Learning antibody design on a cupin domain, one candidate at a time

The target is the quercetin 2,3-dioxygenase C-terminal cupin domain-containing protein, from Bacteria.

Target sequence: MRLLGSRDGRDGSISIHQDVNLYTAVLQEGETVSHALADKRVAWLQVVRGAVHLNDQMLTAGDGAAIAQESQITLQGASNDSEVLLFNMAA

Starting antibody, VH and VL, each numbered straight along its chain: VH: EVQLVESGGGVVQPGRSLRLSCAASGFDFSYADMHWVRQAPGKGLEWVAVIYGLTDRKYYADSVKGRFTISRDNSKSTLYLQMNNLRAEDTAVYYCARLPDYYAIFKNGKSVENDYWGQGTLVTVSS VL: QSVLTQPPSVSAAPGQKVTISCSGSSSNIGRLFVSWYQQLPGTAPKLLIYDNNNRASGIPDRFSGSKSGTSATLGITGLQTGDEADYYCGTADVSLNGYVFGGGTKLTVL

The two are predicted to dock like this:
């Protein structure tokens, strides 16, 4: 995943005045991406375009997931050019 | 419609082996984290084992480590529990379950159930 | 001994309210989503509440769930004789890499 926003503006990301790291990914069908949550982090996944698998759930545009602490998030594209945002936040 | 149907229960003597099966339908089984849960007569629910969908990693309750093996066949959408060296305290109804993990799913602005159980199969270990 | 602690029994009259507590730790309730199950005699457990506070399909709004810190609570209002059952809390546990249940609470409607 590519970092778009962070609290300190690191790695070319936009500075955000909250403890949030904002990531993006574009997945082709069958392509996987993983993101590990550190201790005391939670996440929100937002599907912007296309479809992805999150475990046994297929999520399409407008769908999302609240993700608990200490989990690894693995997504698989269910269609080409599937776009997601991931908000990695303080618990 | 989600269905989980356990089979393979029965009466066995201590020290023997038994294999349970769980036929799954109505969801994408190969992605699912699948569990076995047991309940001894008159007792509470006891988690037994999990096999994770993405990694195939397996974890067991201490009470069954080294004796039980969880596995699955994704081509048959079937979960298994191999139970070796059975003891009287293994007597229970065994449930196949899809249990929640690290996330809550929202579709069309609404939360989605992520928990399903079979009807159970009875295992009796007695002389 | 169960990983999650519940009172062994609760009771109340028809029409009354009860709460059932579930006490855990930072490795389970404190980090993860809590489910509640109803088990009628001779049946498999039935999902009541998922993701801490969402009612499962077909569950009336007199059932509610909440979570605070490392504890969770099931609330039942307007008690009916058909609510007589065993109730379990459950959640994943990061230290076990598995799932854990409370010891169960027997609800009696007097």
């Amino acid at each position: 995943m590519r970092l778009l926003g962070s609290r300190d503006g690191r790695d070319g990301s936009i500075s955000i005045h909250q403890d949030v790291n904002l990531y993006t990914a574009v997945l082709q069908e069958g392509e996987t991406v993983s993101h590990a949550l550190a201790d005391k982090r939670v996440a929100w996944l937002q599907v912007v375009r296309g479809a992805v698998h999150l475990n046994d759930q297929m999520l399409t545009a407008g769908d999302g997931a609240a993700i608990a602490q200490e989990s690894q998030i693995t997504l698989q594209g269910a269609s080409n050019d599937s776009e997601v945002l991931l908000f990695n936040m303080a618990a | 419609e989600v269905q989980l149907v356990e089979s393979g229960g029965g009466v066995v003597q201590p020290g023997r082996s038994l294999r349970l099966s769980c036929a799954a339908s109505g969801f994408d089984f190969s992605y699912a984290d699948m569990h076995w849960v047991r309940q001894a007569p008159g007792k509470g629910l006891e988690w037994v084992a999990v096999i994770y969908g993405l990694t195939d990693r397996k974890y067991y309750a201490d009470s069954v480590k080294g004796r039980f093996t969880i596995s699955r066949d994704n081509s048959k959408s079937t979960l298994y529990l191999q139970m070796n060296n059975l003891r009287a305290e293994d007597t229970a109804v065994y449930y196949c379950a899809r249990l929640p993990d690290y996330y809550a799913i929202f579709k069309n602005g609404k939360s989605v159930e992520n928990d399903y159980w079979g009807q159970g199969t009875l295992v009796t270990v007695s002389s | 001994q169960s990983v999650l602690t519940q009172p062994p029994s609760v009771s109340a009259a028809p029409g009354q309210k009860v709460t059932i507590s579930c006490s855990g730790s930072s490795s389970n309730i404190g980090r993860l989503f809590v489910s509640w199950y109803q088990q009628l005699p001779g049946t498999a457990p039935k999902l009541l509440i998922y993701d801490n506070n969402n009612r499962a399909s077909g569950i009336p709004d007199r059932f509610s769930g909440s979570k605070s810190g490392t504890s969770a609570t099931l609330g039942i209002t307007g008690l009916q004789t058909g609510d007589e059952a065993d109730y379990y809390c459950g959640t994943a546990d990061v230290s076990l890499n598995g799932y854990v249940f409370g010891g169960g609470t027997k609800l009696t409607v007097l």

The structures and binding effects described here all come from a prediction model; none was measured in a laboratory.

1. Q: The first template is the starting antibody. How does a candidate with lysine in place of VH Tyr52, serine in place of VH Phe106 and glutamine in place of VH Glu113 stack up against it on predicted binding?
A: Far behind it. In the template, Phe106, in the CDR-H3 loop, lies against target Trp44, and its backbone pairs with Gly64. Tyr52 and Glu113 have no steady target contact. The model can't place the candidate reliably, so its new contacts are unreadable. Small, polar serine probably cannot replace phenylalanine's aromatic surface, though the three edits came together.

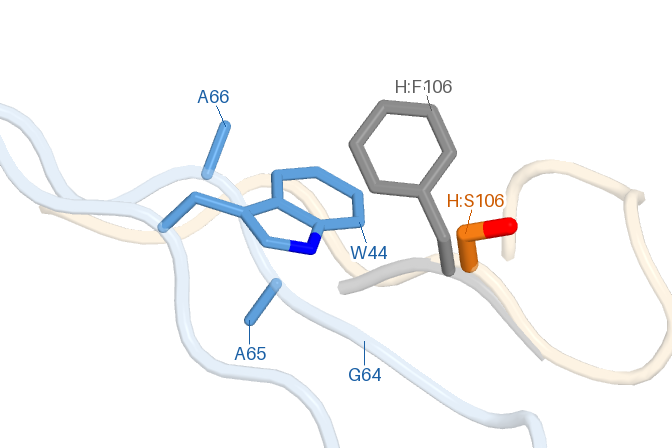
Serine in place of VH Phe106, shown with target residues Trp44, Gly64, Ala65 and Ala66; the old side chain is gray, the new one orange and the target blue. Each close-up shows one of several predicted models, with close polar atoms joined by dashes; the text counts only contacts that most of the models share.

2. Q: Could you kindly advise me whether leucine in place of VH Phe27 and arginine in place of VH Tyr103 weakens or strengthens the predicted grip on the target?
A: Weakens it. Phe27, in CDR-H1, only grazes target Asp56, and so does leucine. In CDR-H3, Arg103 keeps Tyr103's contacts with target Leu54, Asn55 and Ile67 and adds a salt bridge with Glu70. The likely cost is a charge placed beside nonpolar Leu54 and Ile67.

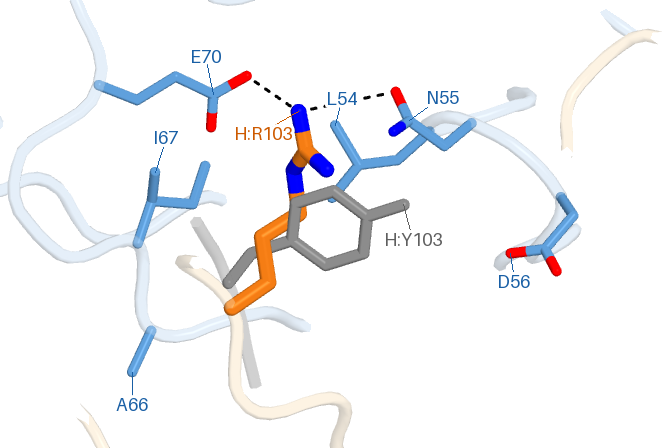
Arginine in place of VH Tyr103, shown near target residues Leu54, Asn55, Ile67 and Glu70.

3. Q: Is the candidate with arginine in place of VH Ala32, phenylalanine in place of VH Tyr102 and histidine in place of VL Leu32 predicted to be a poorer binder than the template?
A: Yes, a poorer binder. Phe102 keeps the backbone pairing with target Ala68 but loses Tyr102's contact with Ser71. Arg32 touches Asp56 more loosely than alanine did, and neighboring VH Tyr31 loses His53 and Asp56. Perhaps the bulky arginine disturbs CDR-H1. The VL edit, in CDR-L1, changes little at the interface.

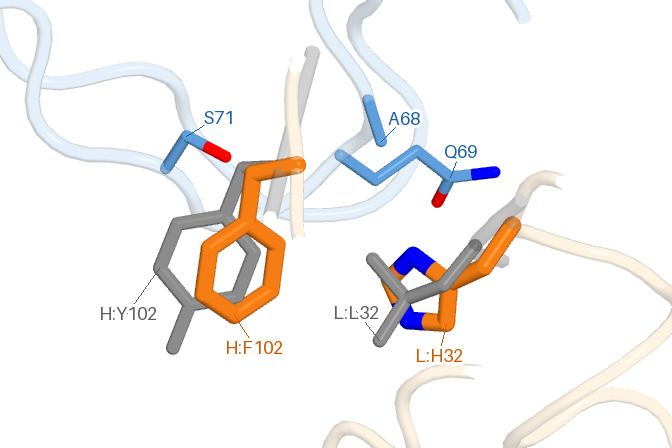
Phenylalanine in place of VH Tyr102 and histidine in place of VL Leu32, shown with target residues Ala68, Gln69 and Ser71.

4. Q: Does a candidate with glutamate in place of VH Tyr31, leucine in place of VH Ile105 and aspartate in place of VH Asn108 bind the target less well than the template, by prediction?
A: Yes, far less well. Tyr31 touches target His53, Asp56 and Gln76; Ile105 rests on Leu54 and Gln57; Asn108's backbone bonds to Asp63. No reliable pose remains to show what replaces these contacts. Two of the edits add negative charge near target aspartates, so repulsion is a plausible cause, but the edits are not separated.

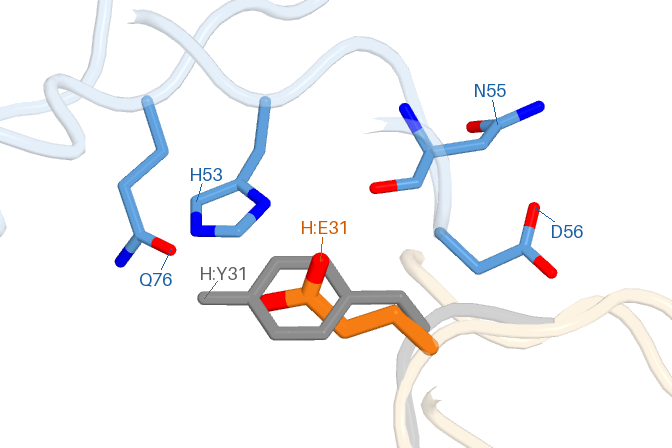
Glutamate in place of VH Tyr31, shown with target residues His53, Asn55, Asp56 and Gln76.

5. Q: How does the candidate with leucine in place of VH Tyr31 and methionine in place of VL Val94 stack up against the template on predicted binding?
A: Roughly level, so the template stays. Leu31 loses the hydrogen bond to target Gln76 but still rests on His53 and Asp56, and now on Asn55. Met94, in CDR-L3, gains contact with Glu70. Elsewhere, VH Lys107 loses its bond to Gln57 and VL Phe33 leaves Ala68. These gains and losses may simply offset one another.

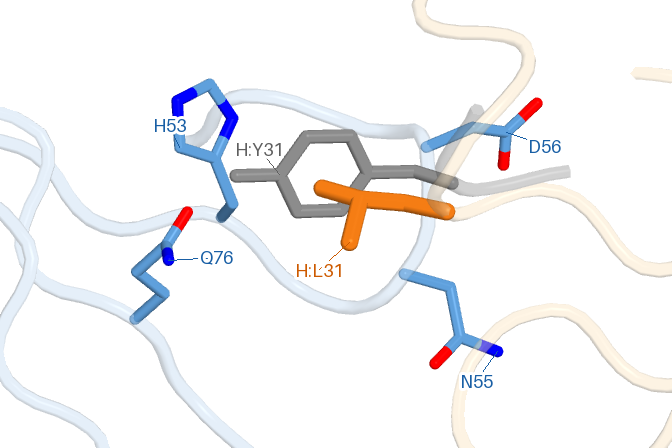
Leucine in place of VH Tyr31, shown with target residues His53, Asn55, Asp56 and Gln76.

6. Q: Could you kindly advise me whether lysine in place of VH Asp101 and glycine in place of VH Tyr102 weakens or strengthens the predicted grip on the target?
A: Strengthens it, and both edits join the template. Gly102 gives up the contact with target Ser71 but keeps the backbone pairing with Ala68. Lys101, like Asp101, only grazes Asn55. VH Tyr31 gains a backbone pairing with Asp56. Perhaps the tyrosine's bulk was not needed here, though the two edits are not tested apart.

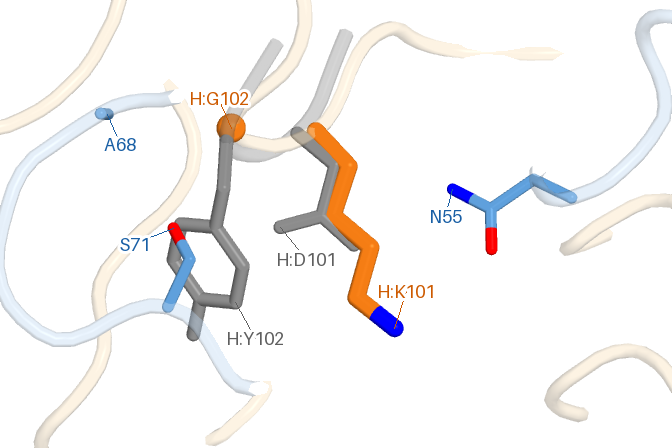
Glycine in place of VH Tyr102 and lysine in place of VH Asp101, shown with target residues Asn55, Ala68 and Ser71.

7. Q: Is the candidate with glutamine in place of VH Ile105, threonine in place of VH Lys107 and tyrosine in place of VL Arg31 predicted to be a poorer binder than the template?
A: Yes, a far poorer one, with no trustworthy pose. In the template, Lys107 bonds to target Gln57 and the backbone of Met58 and lies against Leu59 and Asp63. Ile105 rests on Gln57, and VL Arg31 forms a salt bridge with Glu70. Threonine is shorter and uncharged, so it probably cannot do lysine's work, but the blame may be shared.

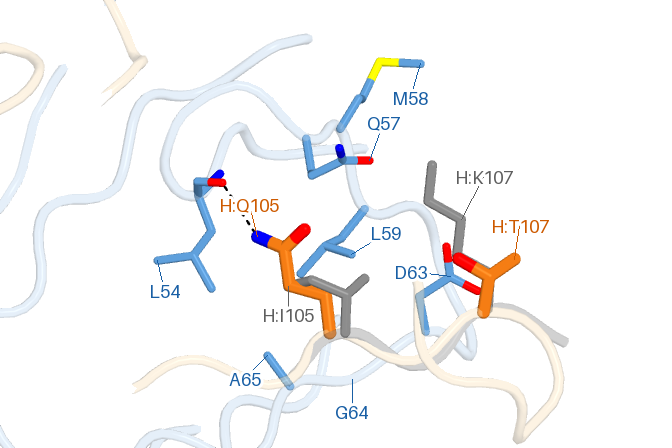
Glutamine in place of VH Ile105 and threonine in place of VH Lys107, shown with target residues Gln57, Met58, Leu59 and Asp63.

8. Q: Does a candidate with tryptophan in place of VH Ala104 and asparagine in place of VH Phe106 bind the target less well than the template, by prediction?
A: Yes, far less well, and again the pose is unreliable. Ala104 pairs with target Ala66 backbone to backbone, while Phe106 covers Trp44. Tryptophan is much larger than alanine and may not fit; asparagine also removes the aromatic ring at 106. Which edit matters more is unknown.

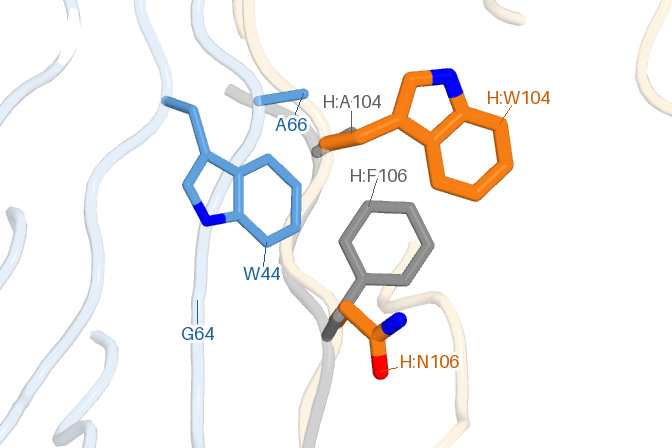
Asparagine in place of VH Phe106 and tryptophan in place of VH Ala104, shown with target residues Trp44, Gly64 and Ala66.

9. Q: How does the candidate with phenylalanine in place of VH Tyr31 and threonine in place of VH Ile105 stack up against the template on predicted binding?
A: Far behind it. Phe31 still touches target His53, Asn55, Asp56 and Gln76, but both hydrogen bonds, to Asp56 and Gln76, are gone. Thr105 keeps Gln57 and adds Leu59. Leucine at 31 also lost the Gln76 bond without a clear penalty, so the less greasy threonine may contribute here. The contacts alone don't settle it.

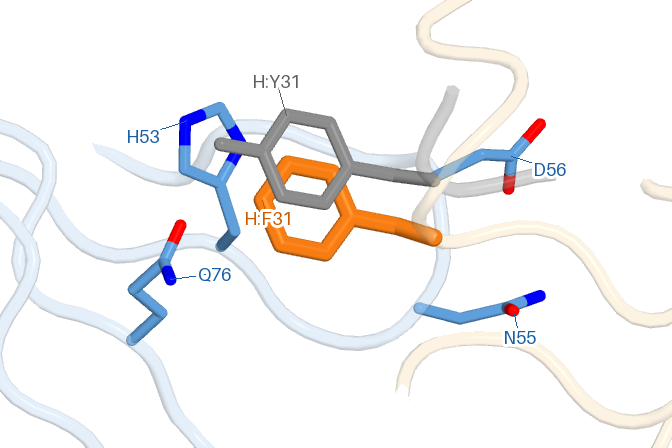
Phenylalanine in place of VH Tyr31, shown with target residues His53, Asn55, Asp56 and Gln76.

10. Q: Could you kindly advise me whether serine in place of VH Lys101 and tyrosine in place of VH Phe106 weakens or strengthens the predicted grip on the target?
A: Weakens it greatly. Tyr106 keeps both the contact with target Trp44 and the backbone pairing with Gly64. Nearby, though, VH Lys107 swaps its bond to Gln57 for a salt bridge with Asp63, and Asn108 loses its backbone bond to Asp63. The added hydroxyl may sit poorly in this spot, but losing Lys101 could matter too.

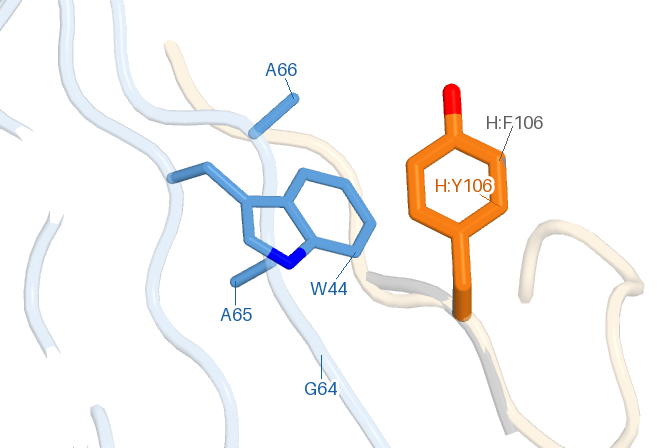
Tyrosine in place of VH Phe106, shown with target residues Trp44, Gly64, Ala65 and Ala66.

11. Q: Is the candidate with histidine in place of VH Tyr31 and arginine in place of VH Tyr52 predicted to be a poorer binder than the template?
A: No, it is a better binder, and both edits are carried forward. His31 keeps every contact Tyr31 had: target His53, Asn55 and Asp56, plus the bonds to Asp56 and Gln76. Arg52, in CDR-H2, still has no steady contact. Added positive charge near an acidic patch may help, but the contacts barely explain the gain.

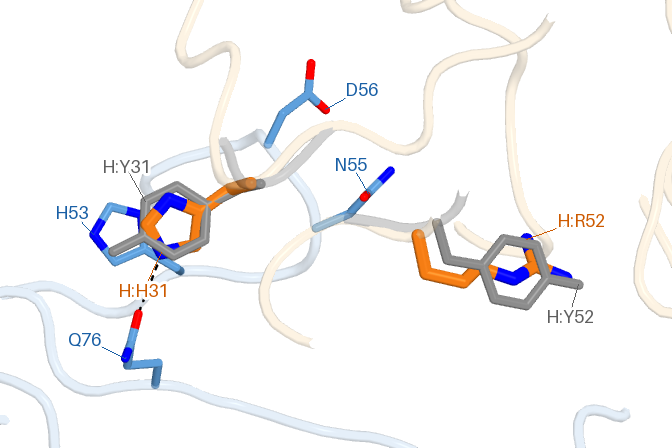
Histidine in place of VH Tyr31 and arginine in place of VH Tyr52, shown with target residues His53, Asn55, Asp56 and Gln76.

12. Q: Does a candidate with serine in place of VH Ala104, leucine in place of VH Phe106 and serine in place of VH Asn114 bind the target less well than the template, by prediction?
A: Yes, less well. Ser104 keeps the backbone pairing with target Ala66, and Leu106 keeps Trp44 and Gly64. Asn114's faint touch on Gln57 disappears, as does Lys107's bond to the same residue. Leucine is greasy but not aromatic, which may make it a weaker partner for Trp44.

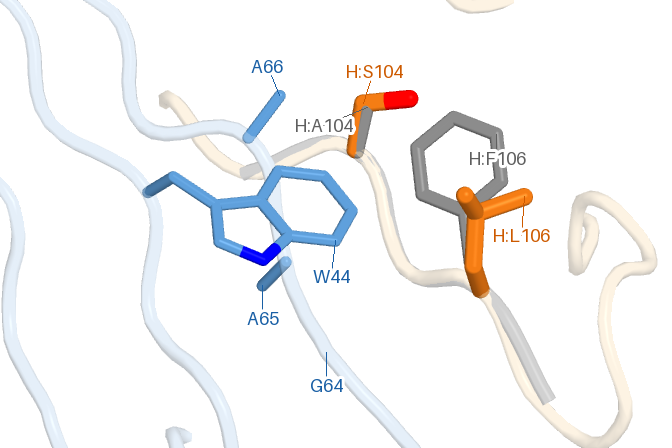
Leucine in place of VH Phe106 and serine in place of VH Ala104, shown with target residues Trp44, Gly64, Ala65 and Ala66.

13. Q: How does the candidate with histidine in place of VH Tyr103, phenylalanine in place of VH Ile105 and arginine in place of VH Phe106 stack up against the template on predicted binding?
A: Behind it, even though contacts increase. His103 bonds to target Asn55 and Glu70, and Phe105 reaches Leu54, Leu59 and Ala65 as well as Gln57. Arg106 still covers Trp44 and pairs with Gly64. Swapping an aromatic ring for a charge at 106 may be the cost, but the contacts don't show it.

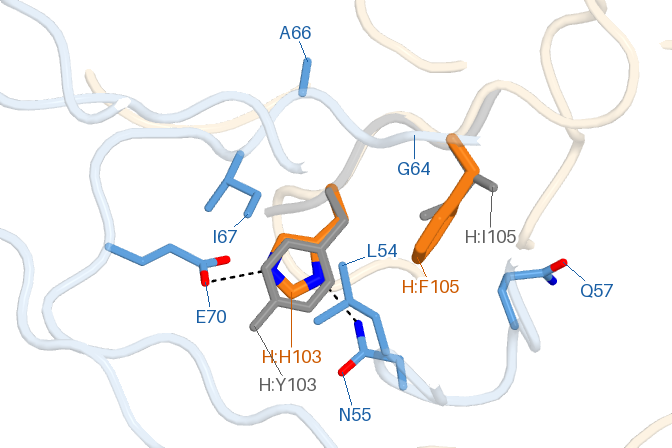
Histidine in place of VH Tyr103 and phenylalanine in place of VH Ile105, shown with target residues Leu54, Asn55, Gln57 and Glu70.

14. Q: Could you kindly advise me whether alanine in place of VH Leu54, lysine in place of VH Arg98 and histidine in place of VH Lys101 weakens or strengthens the predicted grip on the target?
A: Neither; the grip is essentially unchanged, and the template stays. Lys98 keeps the salt bridge with target Asp56, as expected when one positive side chain replaces another. Leu54 and Lys101 made only marginal contacts. VH His31 does lose His53 and its bond to Gln76, with no clear penalty.

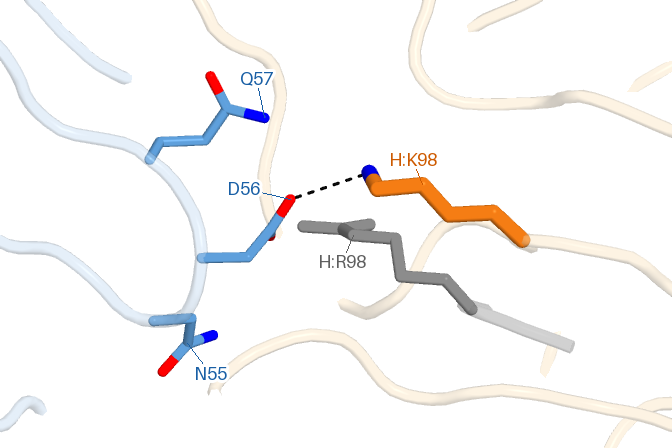
Lysine in place of VH Arg98, shown with target residues Asn55, Asp56 and Gln57.

15. Q: Is the candidate with glutamine in place of VH Glu113, valine in place of VL Arg31 and tryptophan in place of VL Ala92 predicted to be a poorer binder than the template?
A: No, it is a better binder, and all three edits are kept. Val31 loses Arg31's salt bridge with target Asp39 and backbone pairing with Gln69, but still rests on Gln69. VL Leu32 and Val94 now join it there, and VH Lys101 bonds to Gln69's backbone. VH His31 keeps only Asp56 and Asn55 nearby, without its former bonds. A compact, nonpolar valine may allow closer packing; Gln113 and Trp92 touch nothing steadily.

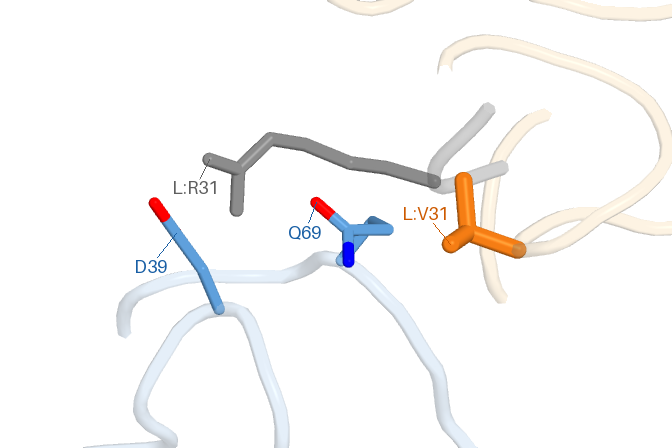
Valine in place of VL Arg31, shown with target residues Asp39 and Gln69.

16. Q: Does a candidate with asparagine in place of VH Lys101 and proline in place of VH Gly102 bind the target less well than the template, by prediction?
A: Yes, far less well. Asn101 finds new hydrogen bonds to target Asn55 and Asp56, and VH His31 recovers its lost ones. But Pro102 loses the backbone bonds to Ala68 and Glu70, and Lys101's bond to Gln69 goes too. Proline's rigid ring probably spoils a backbone that glycine left free.

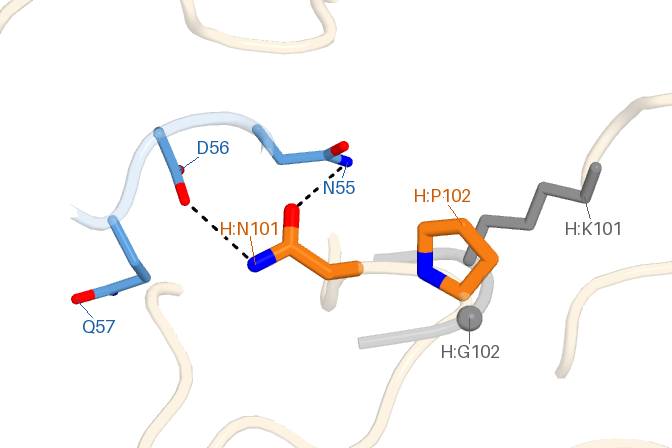
Asparagine in place of VH Lys101 and proline in place of VH Gly102, with the old binder laid onto the new pose and target residues Asn55, Asp56 and Gln57 drawn.

17. Q: How does the candidate with asparagine in place of VH Lys101 and valine in place of VH Phe106 stack up against the template on predicted binding?
A: Far behind it. Asn101 merely brushes target Asn55 and Glu70, losing the bond to Gln69's backbone. Val106 still touches Trp44 and pairs with Gly64, but it is smaller and has no aromatic ring, which probably leaves Trp44 less well covered. Either edit could carry the loss.

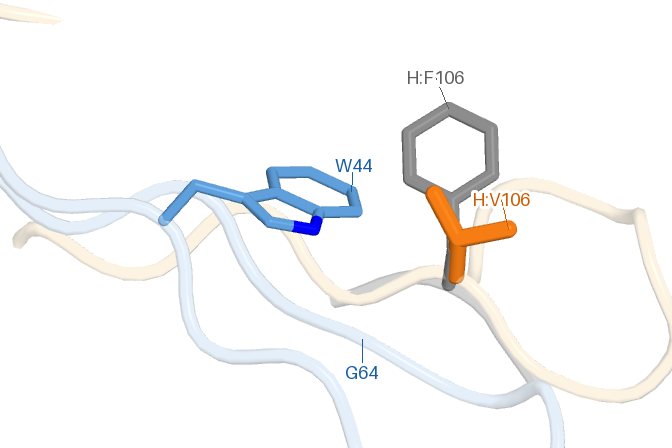
Valine in place of VH Phe106, shown with target residues Trp44 and Gly64.

18. Q: Could you kindly advise me whether serine in place of VH Gly102 and leucine in place of VH Tyr103 weakens or strengthens the predicted grip on the target?
A: Weakens it. Ser102 keeps the pairing with target Ala68 and still bonds to Glu70. Leu103 holds Leu54, Asn55 and Ile67 but drops Glu70, and VH Lys101 exchanges Gln69's backbone for a salt bridge with Glu70. Leucine's lack of an aromatic ring or hydroxyl may explain the loss, though Ser102 isn't cleared.

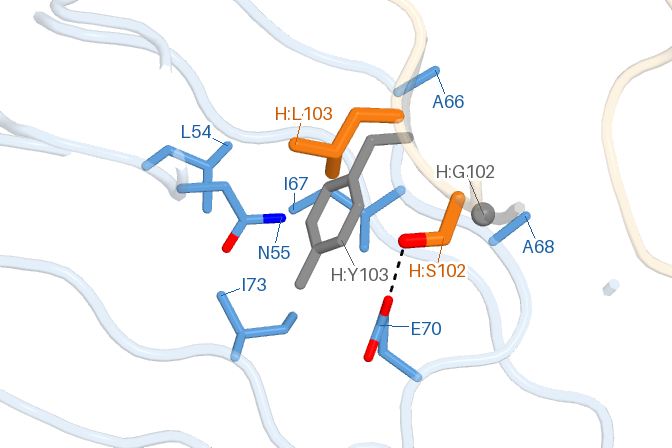
Leucine in place of VH Tyr103 and serine in place of VH Gly102, shown with target residues Leu54, Asn55, Ile67, Ala68 and Glu70.

The best design is therefore the template from candidate 15, predicted to bind far better than the starting antibody. It carries His31, Arg52, Lys101, Gly102 and Gln113 in VH, and Val31 and Trp92 in VL.

Final design, VH and VL: VH: EVQLVESGGGVVQPGRSLRLSCAASGFDFSHADMHWVRQAPGKGLEWVAVIRGLTDRKYYADSVKGRFTISRDNSKSTLYLQMNNLRAEDTAVYYCARLPKGYAIFKNGKSVQNDYWGQGTLVTVSS VL: QSVLTQPPSVSAAPGQKVTISCSGSSSNIGVLFVSWYQQLPGTAPKLLIYDNNNRASGIPDRFSGSKSGTSATLGITGLQTGDEADYYCGTWDVSLNGYVFGGGTKLTVL

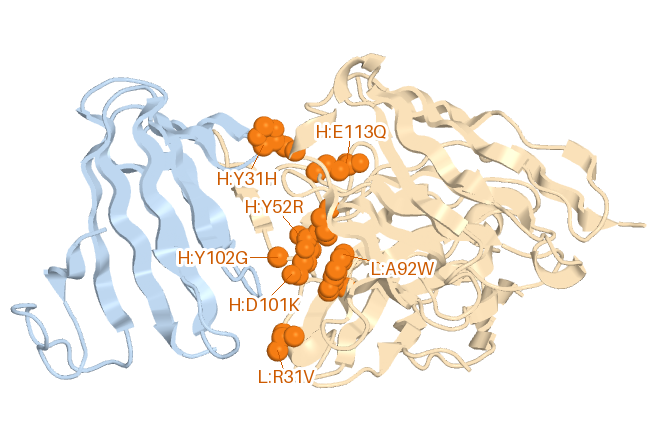
The whole final complex, with the target in pale blue, the binder in pale orange and the side chains that differ from the start as orange spheres.

What does this target want from a binder? The predictions favor a CDR-H3 that lies along the target and pairs with it through its backbone, at Gly102, Ala104 and Phe106. Position 106 favors phenylalanine over Trp44: all six replacements lost, though always alongside other edits. Position 103 favors tyrosine, since arginine, histidine and leucine all fell behind. Position 102 favors glycine, and proline looks especially risky. Small alanine at 104, isoleucine at 105 and lysine at 107 are also best kept, on less separated evidence.

Near Asp56, a positive charge at VH 98 is favored, and arginine or lysine serves. VH 31 accepts histidine, while glutamate there is best avoided. Lysine at VH 101 looks useful beside Gln69; serine and asparagine came with large losses, histidine with none. On VL, a small nonpolar residue at 31 suits Gln69, with the doubt that it arrived in company. Finally, extra contacts alone are a poor guide: several candidates gained them and were still predicted to bind less well.